Scientist: What is the target, and where does the binder sit?

Colleague: It is an Enterococcus [ribosomal protein bS18]-alanine N-acetyltransferase. A 75-residue minibinder lays its second helix across the target's strands and tucks its tail between strands and loops. All structures and binding effects here are computed rather than measured, so they may be mistaken.

Scientist: The target sequence is: MINELNKQDAGWAEKLWQISERSYLHGSPWSLEQFRQDIVQENSHYLTFMRENHWLGFISYYQVLDELDISHIVIDKDSQQYGYGRQMLEEAINYWRKKEFVRLLLEVRESNQGARTLYEKLGFQCIHKRKKYYHHPQEDGWVMELIL

The starting binder is: MNEKDWVSIEFKADVDGELKPFEVLLNKKTMEVRVRHKGKIYDYKEIMANLTDNEIRAAFDVARGLRRDVFGGEA

This is the structural model for those sequences.
Amino acid sequence: MINELNKQDAGWAEKLWQISERSYLHGSPWSLEQFRQDIVQENSHYLTFMRENHWLGFISYYQVLDELDISHIVIDKDSQQYGYGRQMLEEAINYWRKKEFVRLLLEVRESNQGARTLYEKLGFQCIHKRKKYYHHPQEDGWVMELIL
Amino acid sequence: MNEKDWVSIEFKADVDGELKPFEVLLNKKTMEVRVRHKGKIYDYKEIMANLTDNEIRAAFDVARGLRRDVFGGEA
Repeated sequence: MINELNKQDAGWAEKLWQISERSYLHGSPWSLEQFRQDIVQENSHYLTFMRENHWLGFISYYQVLDELDISHIVIDKDSQQYGYGRQMLEEAINYWRKKEFVRLLLEVRESNQGARTLYEKLGFQCIHKRKKYYHHPQEDGWVMELIL
Repeated sequence: MNEKDWVSIEFKADVDGELKPFEVLLNKKTMEVRVRHKGKIYDYKEIMANLTDNEIRAAFDVARGLRRDVFGGEA
């Protein structure tokens, strides 16, 4: 089940960072302080993904009018490889269509073939590649777009 | 405004058939985005209240690139 995170509840920045840090192959893209600063931004939004009262993952994004700029798509490390990433993103896309959003953007490491394949199956297309975008290790990034 | 915490990119956007100058500002510490236009700096609420949809889309397309250059991001 996908739900909007209540940003007024205390402790979310730390929780989001902890799951992100343990679940990305190269650690969290953002520091804890960046989560703290992001969560108070008016146009920043977070969706939580729950199953049977277990928090399995989250999506963070910015809203600009009827478009979204996705910052994180995270499934907890212990819950990966069970198809939850696809389920979460399908539910999120349905939620955003009902909200009448028309365009999604995300960026992904070029080496992350699993995520790229998932996004392509859901209808995302690579529209741009950014050289040396990611670090530790350094690699190119793909900008991918889904028109809703 | 503490200028050392802000990075910026100037751009021109087509608004009602005329190219107009804008500047996107991004705070490296707070992650805040602002827009400068005709000498006035707009925060998020002022952007949404005072700029047209086309100006907003153009500015935030630029802001997306600037955020990615400064903070990264990964889906």

What happens with the binder swaps Arg64→Leu and Arg68→Met?

Colleague: Arg64 rests on target Asp69 and Leu105, while Arg68 forms salt bridges with target Asp69 and Glu107. This mutant is predicted to bind far worse. It has no reliable placement, perhaps because that acidic patch needs a positive partner.

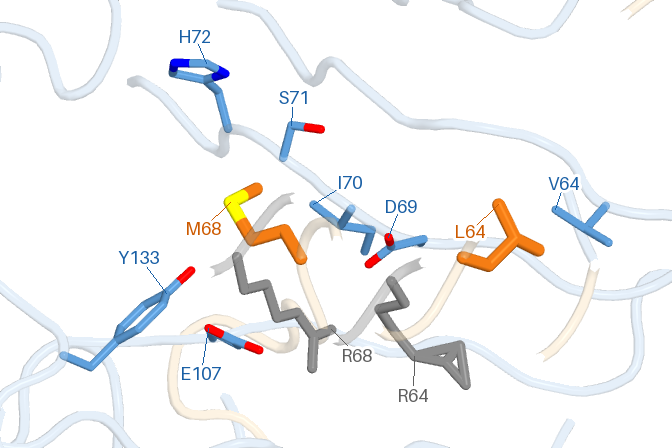
Arg64→Leu and Arg68→Met overlaid on the earlier pose near target Asp69 and Glu107, with old side chains gray, new ones orange and target residues blue. Only one of the repeated predictions is pictured each time, with dashes for its possible hydrogen bonds; some don't hold up in repeat predictions, and the text doesn't count them.

Scientist: And Glu32→Asp, Arg64→His and Arg68→Phe?

Colleague: Glu32 grazes target Gln41, and the arginines face the acidic patch. Predicted affinity is far lower. Again the binder cannot be placed with confidence, and lost positive charge is a plausible cause.

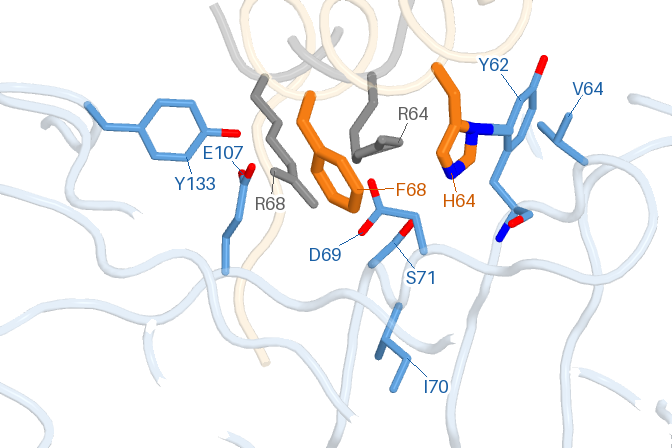
Arg64→His and Arg68→Phe near target Asp69 and Glu107.

Scientist: What about Ala49→Lys with Gly65→Glu?

Colleague: Ala49, in the first helix, has no lasting contact, and Gly65, in the second, just reaches target Arg130. The pair is predicted to strengthen binding and becomes the baseline. Lys49 stays off the target, while Glu65 gains a salt bridge to Arg130 that may outweigh the one binder Arg67 loses with target Asp69.

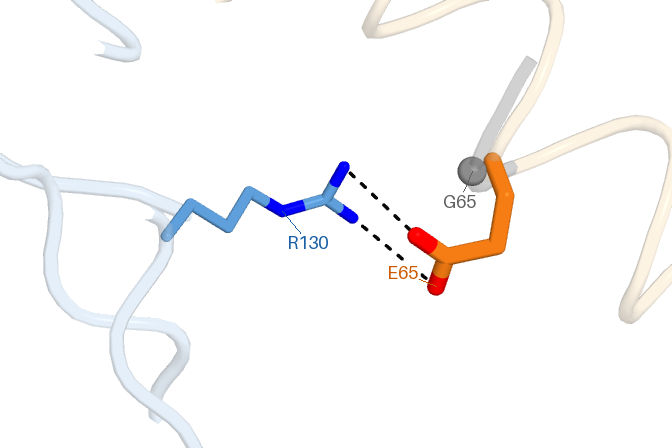
Gly65→Glu beside target Arg130.

Scientist: Lys29→His, Arg68→Lys and Glu74→Trp?

Colleague: Lys29 brushes target Gln37, Arg68 bridges the acidic patch, and Glu74, in the tail, engages target Tyr24, Ser71 and Arg109. The mutant is predicted to bind worse. Lys68 keeps only the Glu107 bridge, and Trp74 lies against target Pro29 and Trp30, probably a poor trade for glutamate's polar bonds.

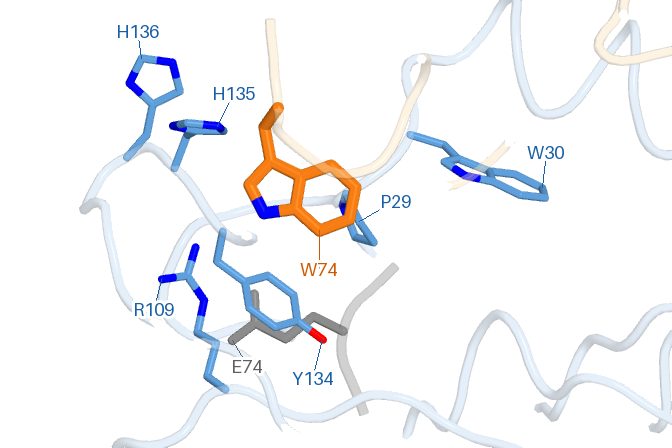
Glu74→Trp near target Pro29 and Trp30, with the old binder overlaid on the new pose.

Scientist: How about Phe71→Leu with Glu74→Tyr?

Colleague: Phe71 skims target Pro29, Trp30 and Gln34, and Glu74 pairs with target Arg109. These swaps are predicted to weaken binding. Leu71 makes no stable contact and Tyr74 meets only Pro29, suggesting that a ring cannot replace the acid.

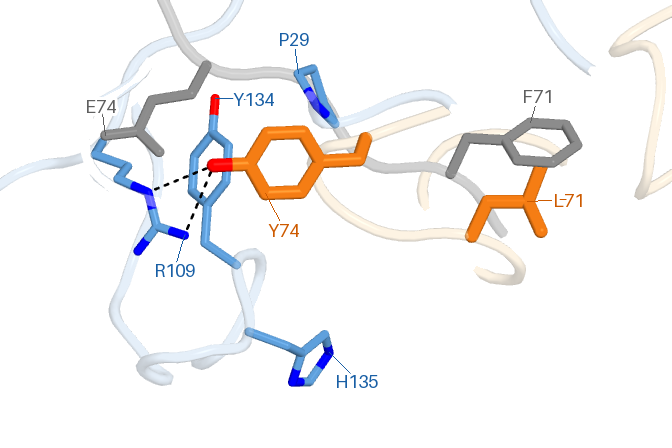
Phe71→Leu and Glu74→Tyr near target Pro29 and Arg109, with the old binder overlaid on the new pose.

Scientist: Asp53→Glu, Arg64→Met and Gly73→Ala?

Colleague: Asp53 touches target Leu65, Arg64 sits near the like-charged target Arg103, and Gly73's backbone bonds to target Tyr133 and Tyr134. Predicted affinity is higher, making this the baseline. Glu53 keeps its contact, Ala73 adds packing on target Ser71, and with neutral Met64, binder Asp61 pairs with Arg103. Either gain could contribute.

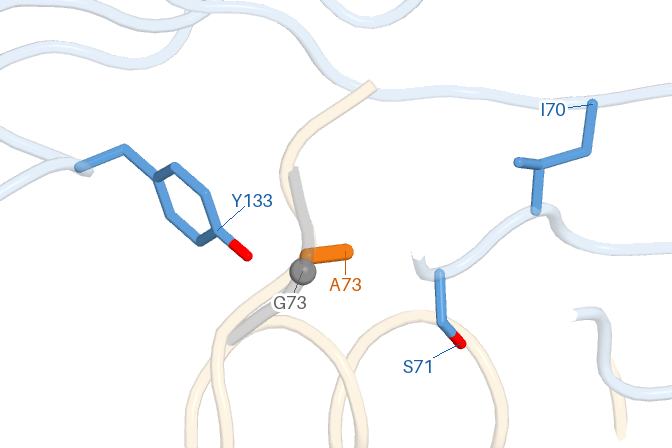
Gly73→Ala beside target Ser71 and Tyr133.

Scientist: What do Ala73→Ser and Glu74→Lys do?

Colleague: Ala73 sits against target Ser71, and Glu74 bridges to target Arg109. The swaps are predicted to diminish binding. Ser73 hardly makes contact, Lys74 meets target Pro29 and His72, and binder Ala75 loses its backbone bond to target Glu107. Reversing the charge may unseat the tail.

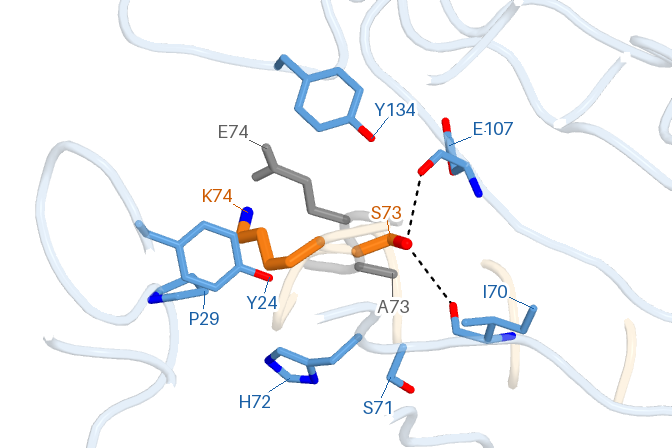
Ala73→Ser and Glu74→Lys near target Pro29, Ser71 and His72.

Scientist: Gly72→Tyr with Ala73→Val?

Colleague: Gly72's backbone bonds to target Trp30, and Ala73 touches target Ser71. The pair is predicted to be tolerated, with no clear gain, so the baseline stays. Both contacts persist and Tyr72 reaches target Tyr133 and His135, perhaps offset by binder Asp61 losing its salt bridge.

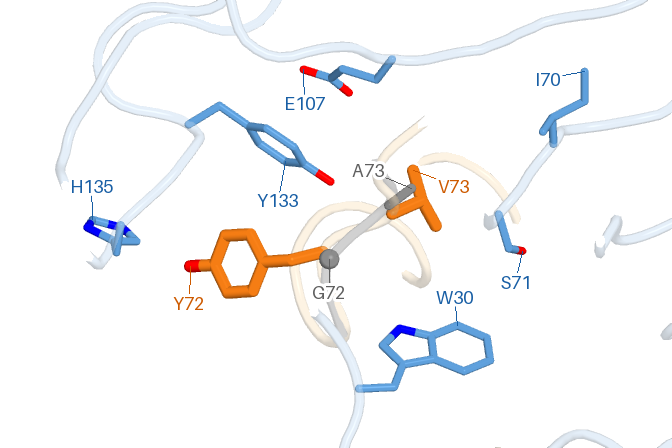
Gly72→Tyr and Ala73→Val near target Ser71, Tyr133 and His135.

Scientist: And Arg67→Trp with Ala73→Leu?

Colleague: Arg67 pairs with target Asp38 and leans on target Tyr62, while Ala73 meets target Ser71. Predicted affinity is lower. Trp67 hydrogen-bonds to Tyr62 and Leu73 reaches target Glu107, but these apparently fail to repay the lost bridges to target Asp38 and Arg103.

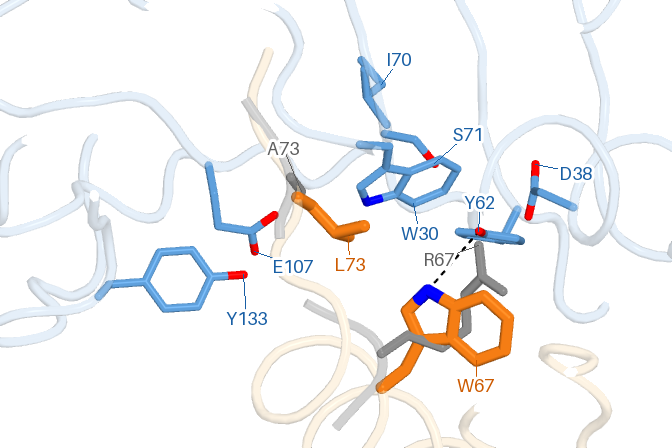
Arg67→Trp and Ala73→Leu near target Asp38, Tyr62 and Glu107.

Scientist: What about Ile56→Trp and Ala75→Glu?

Colleague: Ile56 touches target Leu65, and the terminal Ala75 nestles among target Ile73, Leu106 and Tyr119. This is predicted to be very damaging. Trp56 adds target Val64, but Glu75 leaves the pocket for target His136. That small, nonpolar space probably suits a charged side chain poorly.

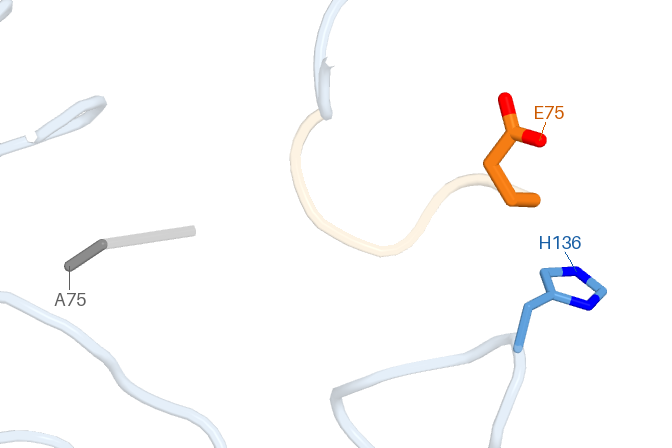
Ala75→Glu near target His136, with the old binder overlaid on the new pose.

Scientist: Met31→Ile and Phe71→Ile?

Colleague: Met31, on the binder's third strand, spans target Trp30, Gln34, Gln37 and Asp38, and Phe71 also contacts Trp30. The mutant is predicted to bind worse. Ile71 preserves its contacts, whereas Ile31 keeps only the glutamines, so the shorter, branched chain may lack reach.

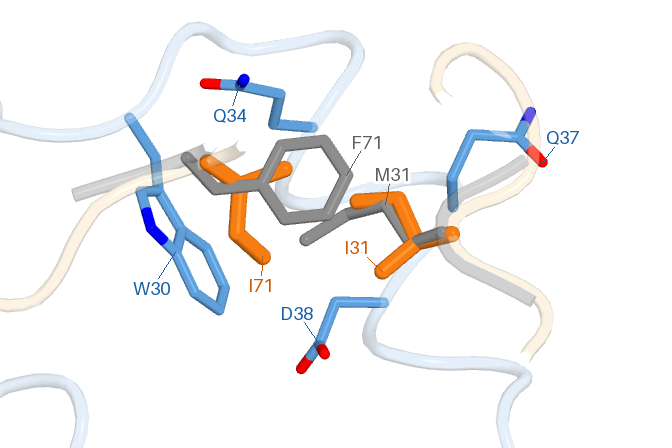
Met31→Ile and Phe71→Ile near target Trp30, Gln34 and Gln37.

Scientist: How do Tyr44→Trp, Glu53→Asp and Phe60→Met fare?

Colleague: Tyr44 lies on target Glu42 and Asn43, Glu53 on target Leu65, and Phe60 on target Tyr62 and Val64. Predicted affinity is about the same, and the baseline holds. Trp44 trades Glu42 for Val64 and a hydrogen bond to Asn43, Asp53 keeps Leu65, and Met60 loses Tyr62. Gains and losses may cancel.

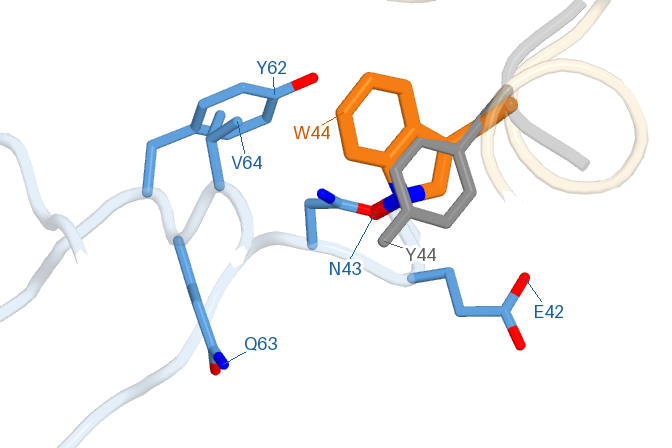
Tyr44→Trp near target Glu42, Asn43 and Val64.

Scientist: Met31→Phe with Ile56→Met?

Colleague: Met31 covers the target patch around Gln34, and Ile56 meets target Leu65. The pair is predicted to weaken binding greatly. Both retain their partners, and Phe31 even adds target Gln41. Binder Glu53 and Phe60 each lose a contact, but that hardly explains so large a drop.

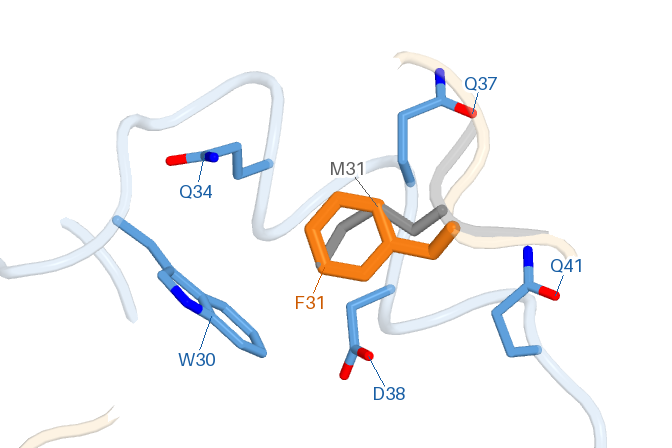
Met31→Phe near target Trp30, Gln34 and Gln41.

Scientist: And Met64→Arg with Gly72→Arg?

Colleague: Met64 rests on target Asp69, and Gly72 bonds to target Trp30. Binding is predicted to be essentially unchanged, so neither is kept. Arg64 bridges to target Glu67 and Asp69, and Arg72 bonds to target Tyr133's backbone. Bonds lost by binder Asp61 and Phe71 may balance those gains.

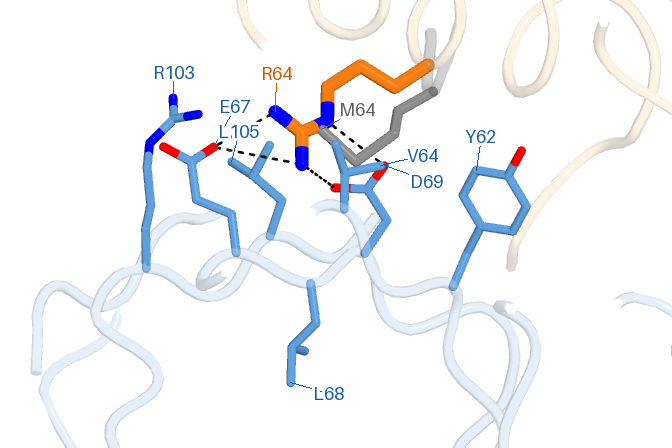
Met64→Arg near target Glu67, Asp69 and Arg103.

Scientist: Arg68→Gln and Ala75→Pro?

Colleague: Arg68 bridges target Asp69 and Glu107, and Ala75 bonds backbone to backbone with that same Glu107. Predicted affinity is much lower. Gln68 touches only target Tyr133, and Pro75 merely rests on Glu107. Both could hurt, since glutamine has no charge and proline has no backbone hydrogen to donate.

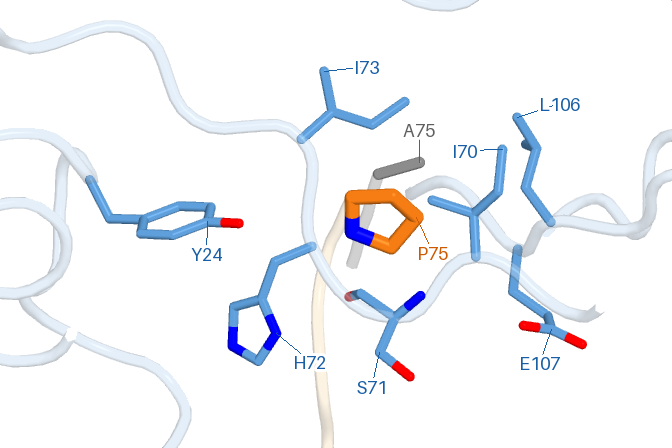
Ala75→Pro near target Ile73, Leu106 and Glu107.

Scientist: What about Met31→Ser and Ile56→Asn?

Colleague: Met31 lies against target Trp30 and the adjoining helix, and Ile56 against target Leu65. These swaps are predicted to diminish binding sharply. Ser31 makes only a hydrogen bond to target Asp38. Asn56 still touches Leu65, but binder Glu53 and Arg57 let go of it. Small polar groups seem poor substitutes for nonpolar packing here.

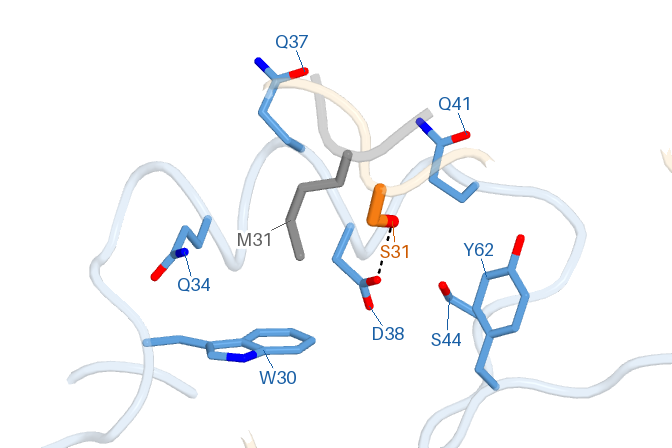
Met31→Ser near target Trp30 and Asp38.

Scientist: Met64→Arg with Arg68→Lys?

Colleague: Met64 touches target Asp69, and Arg68 bridges it and target Glu107. The combination is predicted to boost binding and becomes the baseline. Arg64 pairs with target Glu67 and Asp69 and packs against target Val64, while Lys68 keeps both bridges. The two may fit the acidic patch better together, though neither swap appears alone.

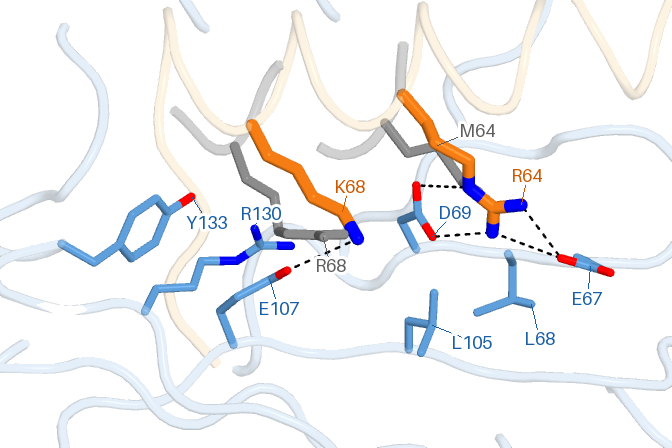
Met64→Arg and Arg68→Lys near target Glu67, Asp69 and Glu107.

Scientist: Ala73→Val and Glu74→Met?

Colleague: Ala73's backbone bonds to target Tyr133 and Tyr134, and Glu74 holds target Tyr24, Ser71 and Arg109. The mutant is predicted to bind much worse. Val73 exchanges its bonds for packing, and Met74 shifts toward target Trp30 and His72. Since valine is tolerated in an earlier mutant, the missing glutamate is the likelier cause.

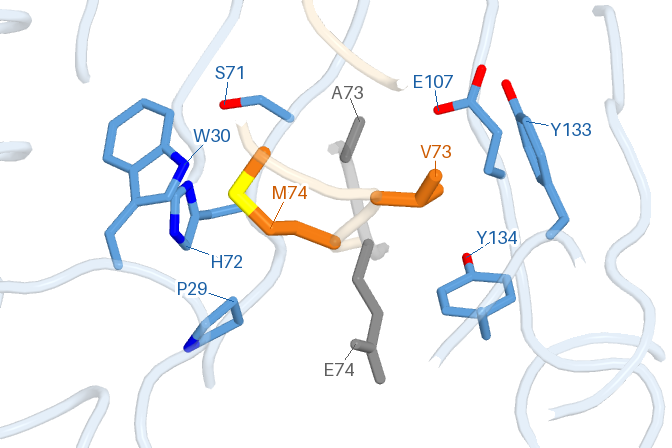
Ala73→Val and Glu74→Met near target Trp30, His72 and Tyr134.

Scientist: And Glu32→Ile, Arg57→Lys and Gly72→Gln?

Colleague: Glu32 grazes target Gln41, Arg57 bridges target Asp66 and Glu67, and Gly72 bonds to target Trp30. The set is predicted to be highly damaging. Ile32 stays marginal and Gln72 gains target Tyr133 and Tyr134, but Lys57 makes neither bridge. Arginine's longer reach may matter there.

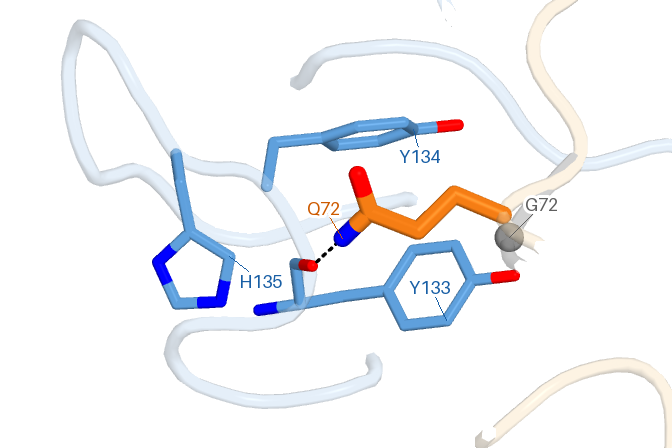
Gly72→Gln near target Tyr133 and Tyr134.

Scientist: Which design is best overall?

Colleague: It is the one carrying Ala49→Lys, Asp53→Glu, Gly65→Glu, Arg68→Lys and Gly73→Ala, with Arg64 restored. It is predicted to bind far better than the start, with a confidently modelled interface.

Its sequence is: MNEKDWVSIEFKADVDGELKPFEVLLNKKTMEVRVRHKGKIYDYKEIMKNLTENEIRAAFDVARELRKDVFGAEA

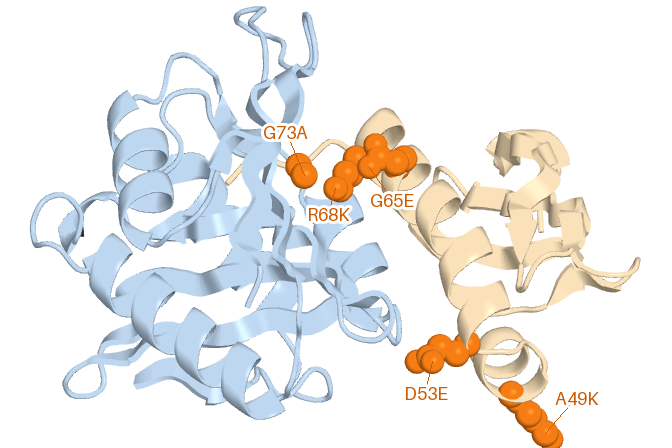
The final complex, with the target pale blue, the binder pale orange and side chains that differ from the start as orange spheres.

Scientist: So what does this target want from a binder?

Colleague: Because the swaps come in groups, individual preferences are inferences. The predictions favor matched charges along the binder's second helix: Arg57, Arg64 and Lys68 against target Asp66, Glu67, Asp69 and Glu107, binder Arg67 against target Asp38, and binder Glu65 against target Arg130. They also favor a flexible, nonpolar Met31 beside target Trp30, and Ile56 on target Leu65.

In the binder's tail, they favor alanine at 73, glutamate at 74 for target Arg109, and a small Ala75 that fits the nonpolar pocket and keeps its backbone bond. Binder positions 44, 53 and 72 seem more forgiving.

They disfavor removing the positive charge at 68, replacing Glu74, putting glutamate or proline at 75, and reshaping Met31. Extra contacts from a bulkier side chain do not by themselves raise predicted affinity, especially when they cost a salt bridge or a backbone bond.